# Nanobody mutations against a HigA2-like helix-turn-helix protein

The target was a HigA2-like helix-turn-helix domain-containing protein from Pseudomonadaceae.

Target sequence: MGMIEASSGNLYADLGHTDADTMQAKAQTVVAIHQAIEDQQLSLDSAARLTGISRDELLAILSGQFRDHTLSALGRMQMEIHQCTKK

Starting nanobody, numbered sequentially rather than by an antibody scheme: EVQLVESGGGLVQAGGSLRLSCAASGFGFSIFWATWYRQAPGKEREWVAAISKRGRTFYADSVKGRFTISRDNSKNTVYLQMNSLKPEDTAVYYCNVPVIDSGGNPSFYWGQGTQVTVSS

Computed backbone of the complex, before any changes:
Amino acid sequence: MGMIEASSGNLYADLGHTDADTMQAKAQTVVAIHQAIEDQQLSLDSAARLTGISRDELLAILSGQFRDHTLSALGRMQMEIHQCTKK
Amino acid sequence: EVQLVESGGGLVQAGGSLRLSCAASGFGFSIFWATWYRQAPGKEREWVAAISKRGRTFYADSVKGRFTISRDNSKNTVYLQMNSLKPEDTAVYYCNVPVIDSGGNPSFYWGQGTQVTVSS
């Protein structure tokens, strides 16, 4: 049965979201943003400044409220945080 | 399957204290970040506090100095100690935990919510 594999790989599909593959990719990008903030020991204010969004918007994204952000926008945020230590 | 259970809500007079708990259960998962949110009737959900894997803590300005988030990794549990409660703190409080499986696949789980009511 392929249902065991499907249920273990994508929570959004298990909940019936029609955009499940896109939401899973966004979730992976957001986890990378979490890691970058932690690895660079950034304050939430500094991370928000680097990504050009408000602190409240960043916190919503970090908490899983990222459906309204495109995958490319989230990827840019990750890159901007990653590049804060480079010139 | 991962389950999140919030507890510790209730009715309290202004100036009082409550301690919320969010317990996670499941095999093969690790709690990366944990976050508390709240939603009052007729209002948008509002972020309250977060704690990182390494224990760094973050607070909304409206609760800073009154609320303390902590974690007990041995119990997969996150706590929110709420002191000096105000009627404006009345809301359903939710925990949110990104869980990452051994393959690196993230899922964002929400608890059922626990009601906090602060009377004046």
């Amino acid at each position: 049965m392929g249902m065991i594999e499907a249920s273990s790989g994508n929570l959004y599909a298990d909940l019936g979201h029609t955009d499940a593959d896109t939401m899973q990719a966004k979730a992976q990008t957001v986890v990378a943003i979490h890691q970058a903030i932690e690895d660079q020991q950034l304050s939430l204010d500094s991370a928000a400044r680097l990504t050009g969004i408000s602190r409240d918007e960043l916190l919503a994204i970090l908490s899983g409220q990222f459906r309204d952000h495109t995958l490319s926008a989230l990827g840019r945020m990750q890159m901007e945080i990653h590049q804060c230590t480079k010139k | 399957e991962v389950q999140l259970v919030e507890s510790g809500g209730g009715l309290v007079q202004a100036g009082g204290s409550l301690r919320l708990s969010c317990a996670a259960s499941g095999f093969g998962f690790s709690i990366f970040w944990a976050t508390w949110y709240r939603q009052a009737p007729g209002k948008e959900r509002e972020w309250v506090a977060a704690i990182s894997k390494r224990g760094r803590t973050f607070y909304a300005d409206s609760v800073k100095g009154r609320f303390t988030i902590s974690r007990d990794n041995s119990k997969n549990t996150v706590y929110l100690q709420m002191n000096s409660l105000k009627p404006e703190d009345t809301a359903v409080y939710y925990c949110n935990v990104p869980v990452i499986d051994s393959g690196g696949n993230p899922s964002f789980y929400w608890g059922q919510g626990t009601q906090v009511t602060v009377s004046s």

All structures and outcomes described here were computed, and none was measured experimentally.

## F to Q at position 32, T to K at 35, R to I at 54

Predicted affinity increased, and this candidate became the parent sequence. In CDR1, T35 had made no lasting contact, whereas the longer K35 hydrogen-bonded to target H34 and to the backbone of target L62, against which it also packed. Q32 only grazed target Q35, where phenylalanine had packed against target H34 and Q35. In CDR2, I54 still leaned on target E38 but lacked arginine's salt bridge and backbone hydrogen bond. Lysine was thus the likeliest source of the gain, although it was not isolated.

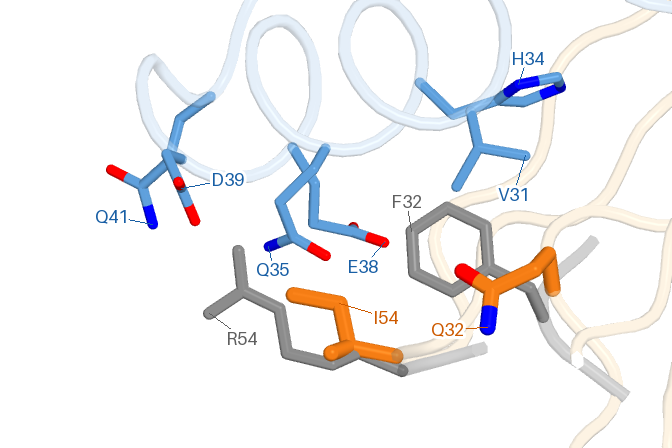
R to I at 54 and F to Q at 32 near target H34, Q35 and E38, with old side chains gray, new ones orange and target residues blue. Here and below, any dashes link polar atoms that lie close in one sampled model; the description keeps to bonds found in a majority of the models.

## S to F at position 52, K to H at 53, R to W at 56

These CDR2 mutations were computed to be strongly unfavorable. In the parent sequence, S52 and the backbone of K53 had hydrogen-bonded to target E38, while R56 lay against target Q41 and bonded to the backbone of target L42. No reliable pose emerged for the candidate. Bulky rings may have crowded this polar patch, and phenylalanine could not replace serine's hydroxyl.

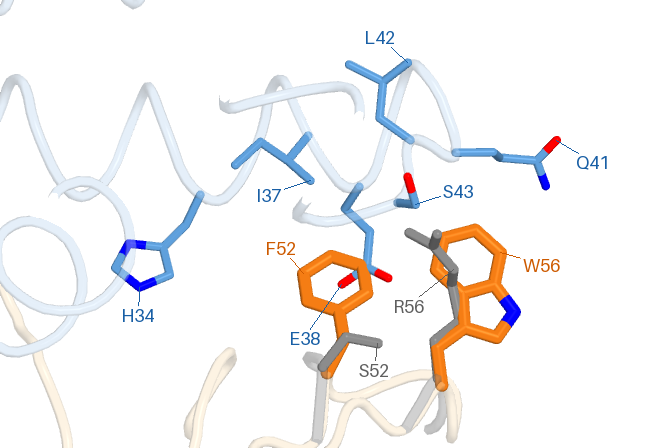
R to W at 56 and S to F at 52, overlaid on the parent pose near target E38, Q41 and L42.

## K to R at position 53, F to Y at 58, F to H at 108

The candidate was a far poorer predicted binder and could not be placed with confidence. In CDR2, K53 had bonded through its backbone and F58 had rested on target L44, and both replacements were conservative. F108 in CDR3 had packed against target A27, V30, H34, S63, G64 and F66, so a smaller, more polar ring there was a plausible cause.

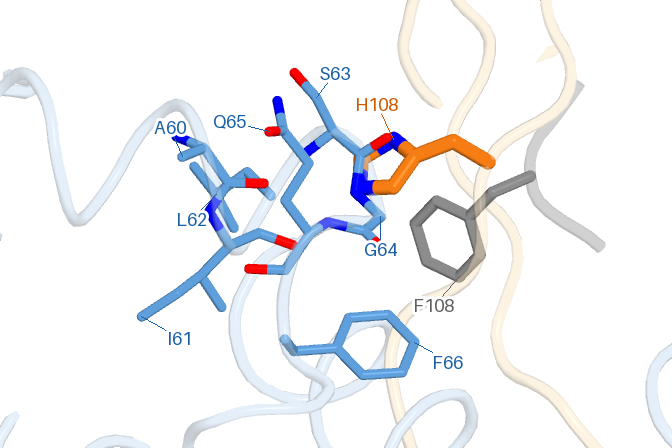
F to H at 108, overlaid on the parent pose near target S63, G64 and F66.

## W to H at position 33, P to W at 98, F to Y at 108

Predicted affinity fell sharply, and the binding mode became uncertain. Histidine offered less nonpolar surface than W33 of CDR1, which had covered target H34, I37 and L44. In CDR3, tryptophan added considerable bulk where P98 had only brushed target H34, and tyrosine brought a hydroxyl into the site of F108. Any of these could have disturbed the fit.

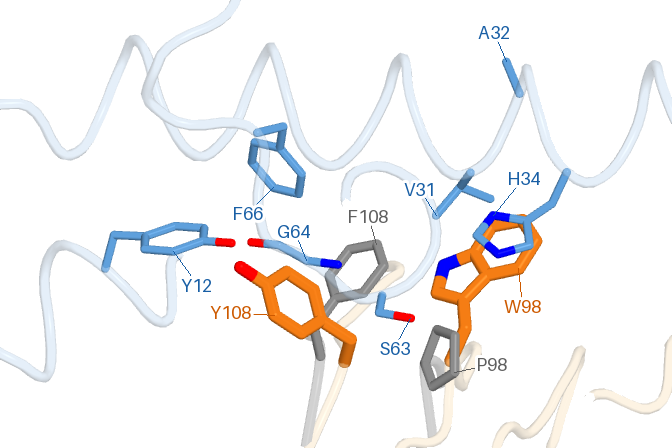
F to Y at 108 and P to W at 98, overlaid on the parent pose near target V31, H34 and F66.

## W to Y at position 33, S to T at 52, S to N at 107

By the model, this candidate was much less likely to bind. S107 in CDR3 had scarcely reached target L11, making the other mutations likelier reasons why no dependable pose was found. Tyrosine may have covered target I37 and L44 less well than W33, or threonine's extra methyl group may have hindered the hydrogen bond to target E38.

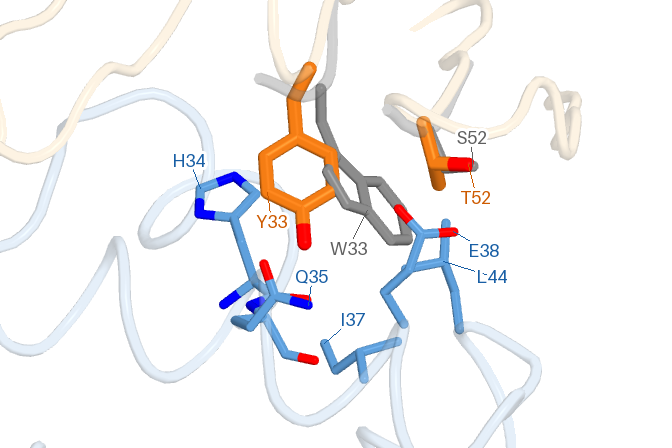
W to Y at 33 and S to T at 52, overlaid on the parent pose near target H34, I37 and E38.

## S to R at position 52, G to D at 104, F to W at 108

This combination was predicted to weaken binding severely, leaving the complex undefined. Arginine complemented target E38 in charge but was far longer than the serine that had bonded to it. Aspartate added a charge where G104 of CDR3 had skimmed target Q28, and tryptophan may have been too large for the site of F108.

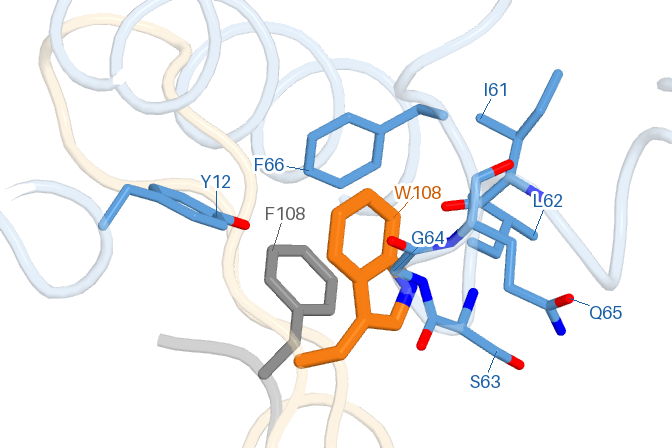
F to W at 108, overlaid on the parent pose near target S63, G64 and F66.

## Y to K at position 59, P to V at 106, F to L at 108

A large decrease in affinity was predicted, with no trustworthy pose. Y59 in CDR2 had held no persistent contact in the parent sequence, whereas P106 in CDR3 had packed against target A27, Q28 and V31. Valine and leucine kept the loop nonpolar, so proline's rigidity or phenylalanine's flat ring may have mattered beyond hydrophobicity.

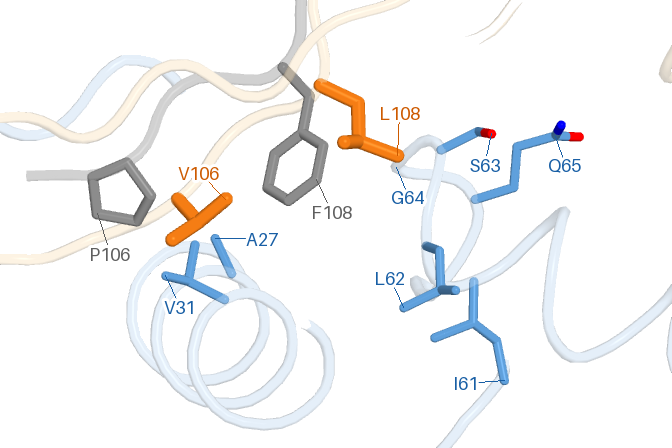
F to L at 108 and P to V at 106, overlaid on the parent pose near target A27, V31 and S63.

## I to K at position 54, F to I at 58, F to S at 108

The model rated these mutations highly unfavorable and did not settle on a complex. Lysine should have suited target E38, against which I54 had packed. However, the candidate lost the ring resting on target L44, and serine at 108 probably left a broad contact surface uncovered.

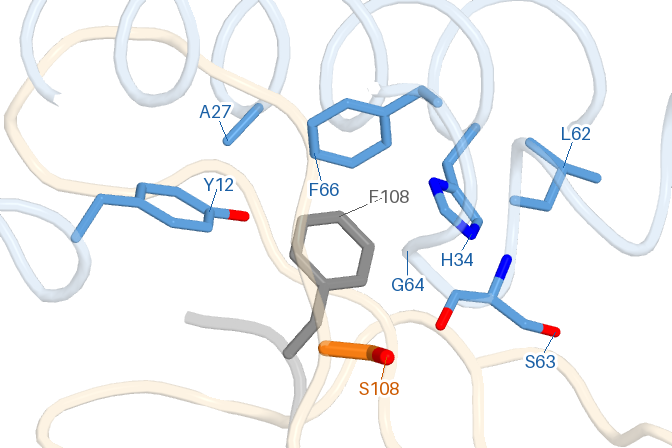
F to S at 108, overlaid on the parent pose near target A27, H34 and F66.

## R to S at position 56, N to D at 105, F to R at 108

The result was a much poorer predicted binder. It adopted a different pose, in which none of the new residues engaged the target consistently. Gone were the contacts of R56 with target Q41 and L42, of N105 in CDR3 with target G9, and of F108 with its largely nonpolar site, where a charged arginine was presumably ill suited.

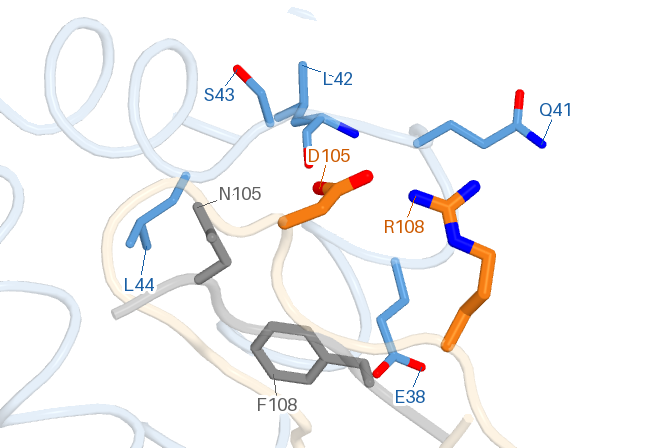
F to R at 108 and N to D at 105, with the parent binder overlaid on the new pose near target E38, Q41 and L44.

## I to R at position 54

This reversion was predicted to strengthen binding and was carried forward. Isoleucine had merely packed against target E38, whereas arginine also formed salt bridges with target E38 and D39. Elsewhere, binder W33 gained packing with target E38, framework W47 met target R55, and N96 in CDR3 gained a hydrogen bond to target S63. As the only mutation, it suggested that this acidic patch favored a long, positively charged partner.

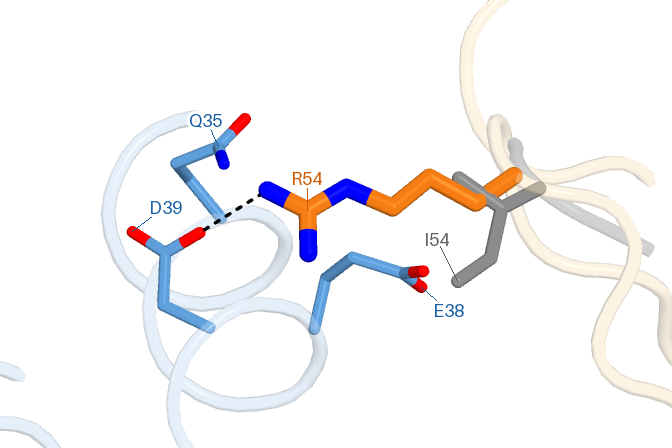
I to R at 54 beside target Q35, E38 and D39.

## K to R at position 35

Although it conserved charge, this mutation greatly decreased predicted affinity. K35 had packed against target L59 and L62 while hydrogen-bonding to target H34 and the L62 backbone. With arginine, no credible pose remained. The site seemed to admit lysine's slender chain and compact amine but not a broad guanidinium group.

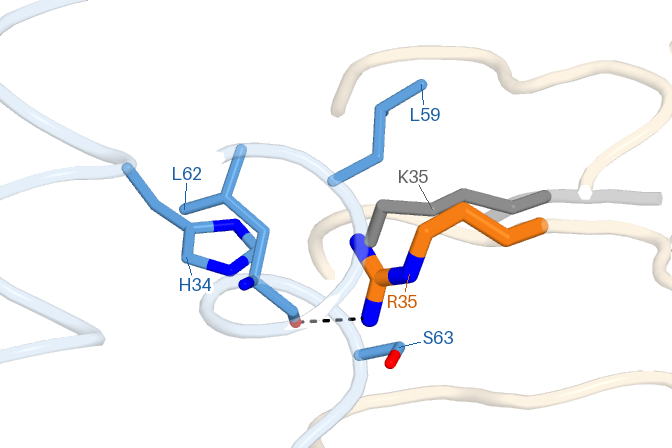
K to R at 35 among target H34, L59, L62 and S63.

## F to T at position 108

On its own, this mutation made the nanobody far less likely to bind, by the model, and left its placement unresolved. A small polar side chain presumably could not span the surface between target V30 and F66 as phenylalanine had. The loss of F108 might therefore have sufficed to explain the earlier candidates that replaced it, leaving their other mutations hard to judge.

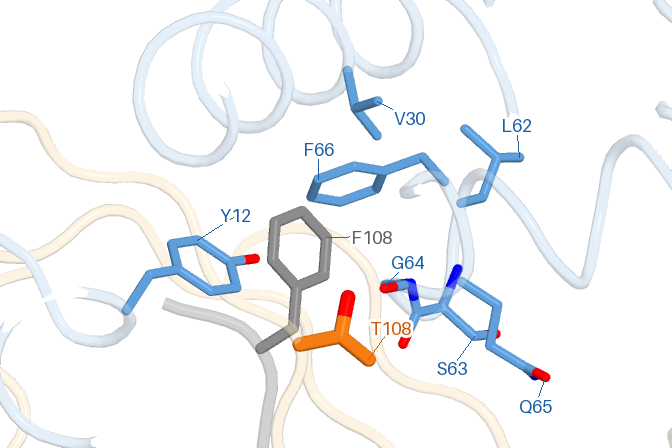
F to T at 108, overlaid on the parent pose near target V30, G64 and F66.

## F to L at position 58, S to H at 107, F to S at 108

Predicted binding weakened drastically, and the pose was again uncertain. The mutations altered the packing of F58 on target L44 and of S107 on target L11. Their effects could not be separated from that of serine at 108, which resembled the threonine already tried there.

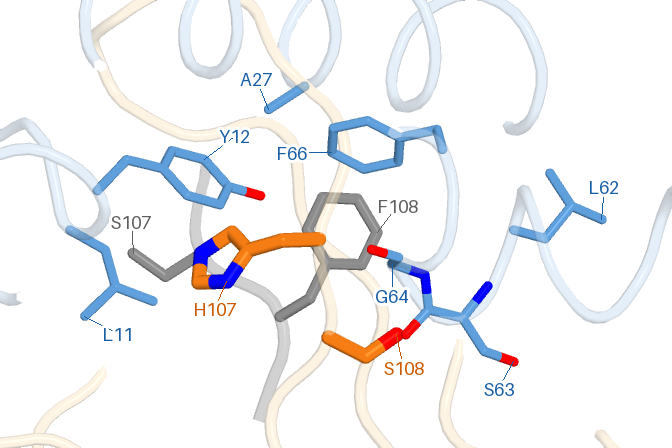
F to S at 108 and S to H at 107, overlaid on the parent pose near target L11, A27 and F66.

## S to T at position 30, Q to F at 32, P to L at 98

The candidate was a better predicted binder and became the new parent sequence. Neither residue at position 30 in CDR1 held a contact. Restored F32 packed against target V31, H34 and Q35, where glutamine had been disengaged, and L98 lay against target V31 and H34, where proline had only grazed the histidine. Fuller nonpolar coverage of this helix probably outweighed the loss of contacts from binder W33, K35 and N96 to target E38, L59 and S63, respectively. No mutation could be credited individually.

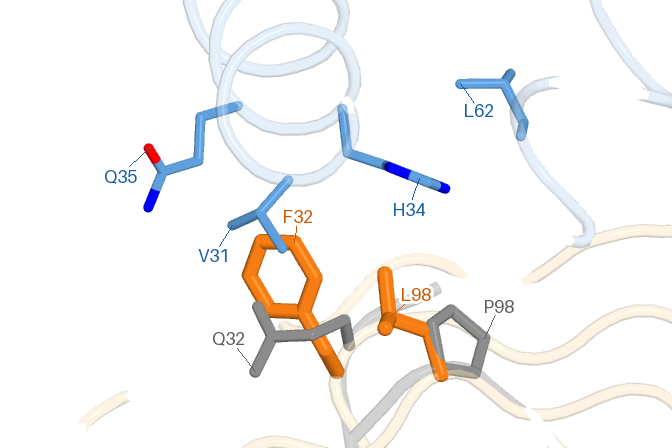
Q to F at 32 and P to L at 98 beside target V31, H34 and Q35.

## G to Q at position 104, N to D at 105, F to L at 108

These CDR3 mutations were computed to be very unfavorable and gave no well-defined complex. The backbone of G104 had bonded to target Q28, N105 had touched target G9, and F108 now lay against target V30, S63, G64 and F66. Leucine was probably an inadequate substitute for the ring.

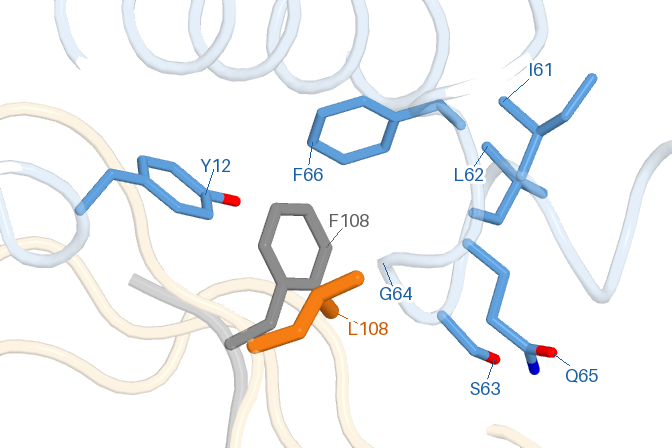
F to L at 108, overlaid on the parent pose near target S63, G64 and F66.

## K to T at position 35, F to Y at 58, N to I at 105

Predicted affinity decreased. T35 hydrogen-bonded to target S63 but lost lysine's contacts with target H34 and L62. Y58 preserved the packing on target L44, while I105 left target G9 and only skimmed target Q24 and Q28. Binder W33 gained contact with target L62, but framework Y37 lost its bond to the target L59 backbone and F108 lost target V30. Threonine's short reach was a plausible, though unisolated, cause.

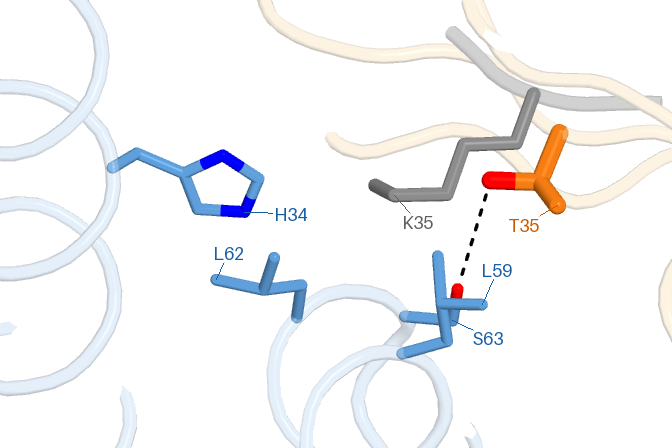
K to T at 35 among target H34, L62 and S63.

## K to S at position 53, P to A at 106, F to W at 108

The model judged binding much less likely and offered no convincing pose. K53 had made only slight contact with target E38, so the CDR3 mutations were the likelier causes. Alanine offered less surface than proline to target A27, Q28 and V31, and tryptophan may again have overfilled the site of F108.

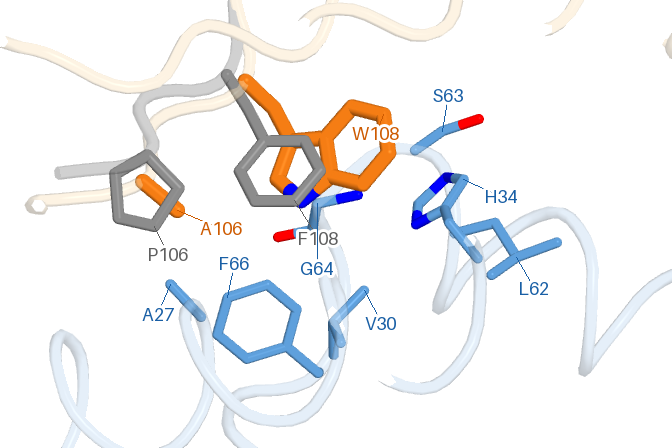
F to W at 108 and P to A at 106, overlaid on the parent pose near target A27, V30 and F66.

## F to D at position 58, G to P at 104, N to D at 105

Predicted affinity was essentially unchanged, and the parent sequence was retained. D58 kept contact with target L44, bonded to its backbone and reached target S43. P104, lacking a backbone amide hydrogen, lost glycine's bond to target Q28, while D105 exchanged target G9 for a hydrogen bond to target Q24. Binder K35, Y37 and R56 gained contacts, whereas Y37 lost its bond to target S63 and S107 left target L11. Gains and losses apparently balanced.

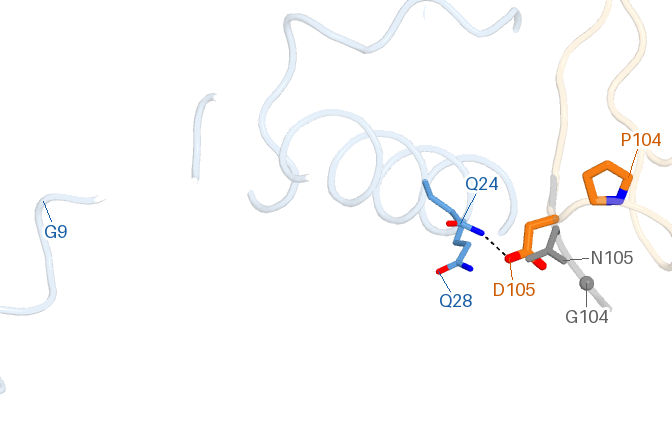
N to D at 105 and G to P at 104 near target G9, Q24 and Q28.

## R to K at position 56, N to S at 96, L to V at 98

This candidate was computed to be about neutral and was not adopted. Each smaller residue made only glancing contact: K56 and S96 lost hydrogen bonds to the backbones of target L42 and S63, and V98 loosened the packing on target V31 and H34. Binder N105 and S107 also lost contacts. New interactions may have compensated, including a salt bridge from binder R54 to target E38 and a bond from binder W110 to the target S63 backbone.

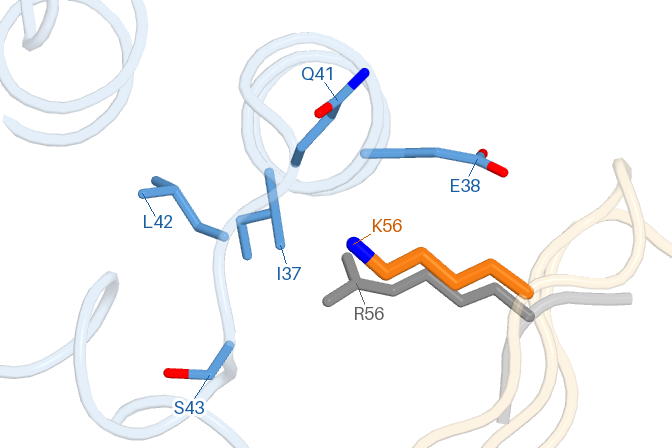
R to K at 56 near target E38, Q41 and L42.

## What the predictions favored against this target

The best design was a far better predicted binder than the starting nanobody and had a confidently modelled interface. It retained S to T at position 30, T to K at 35 and P to L at 98.

Final sequence: EVQLVESGGGLVQAGGSLRLSCAASGFGFTIFWAKWYRQAPGKEREWVAAISKRGRTFYADSVKGRFTISRDNSKNTVYLQMNSLKPEDTAVYYCNVLVIDSGGNPSFYWGQGTQVTVSS

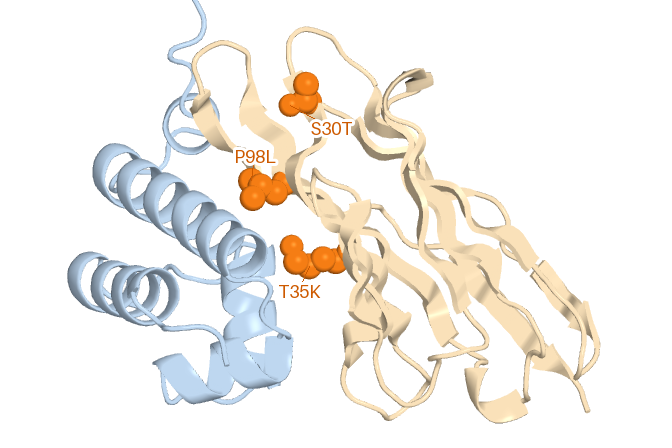
The final complex, with the target pale blue, the binder pale orange and side chains differing from the start as orange spheres.

The predictions most clearly favored three binder residues, each examined by a single mutation: the slender K35 reaching target H34 and L62, the positively charged R54 beside target E38 and D39, and the aromatic F108 against target V30, S63, G64 and F66. Evidence from combined mutations also favored nonpolar side chains at 32 and 98 over target V31 and H34.

Binder W33, S52 and P106 supplied aromatic packing, a small hydrogen-bonding group and a rigid nonpolar contact, respectively, although none was varied alone. Framework Y37 and W47 engaged the target around L59 and were never mutated. Positions 56, 58, 96, 104 and 105 tolerated some substitutions without predicted gain, and valine was accepted at 98.

The predictions argued against arginine at 35, probably also a short side chain there, and against giving up the charge at 54. Above all, they disfavored replacing F108: every candidate that did so, whether with an aromatic, aliphatic, polar or charged residue, was a far poorer predicted binder.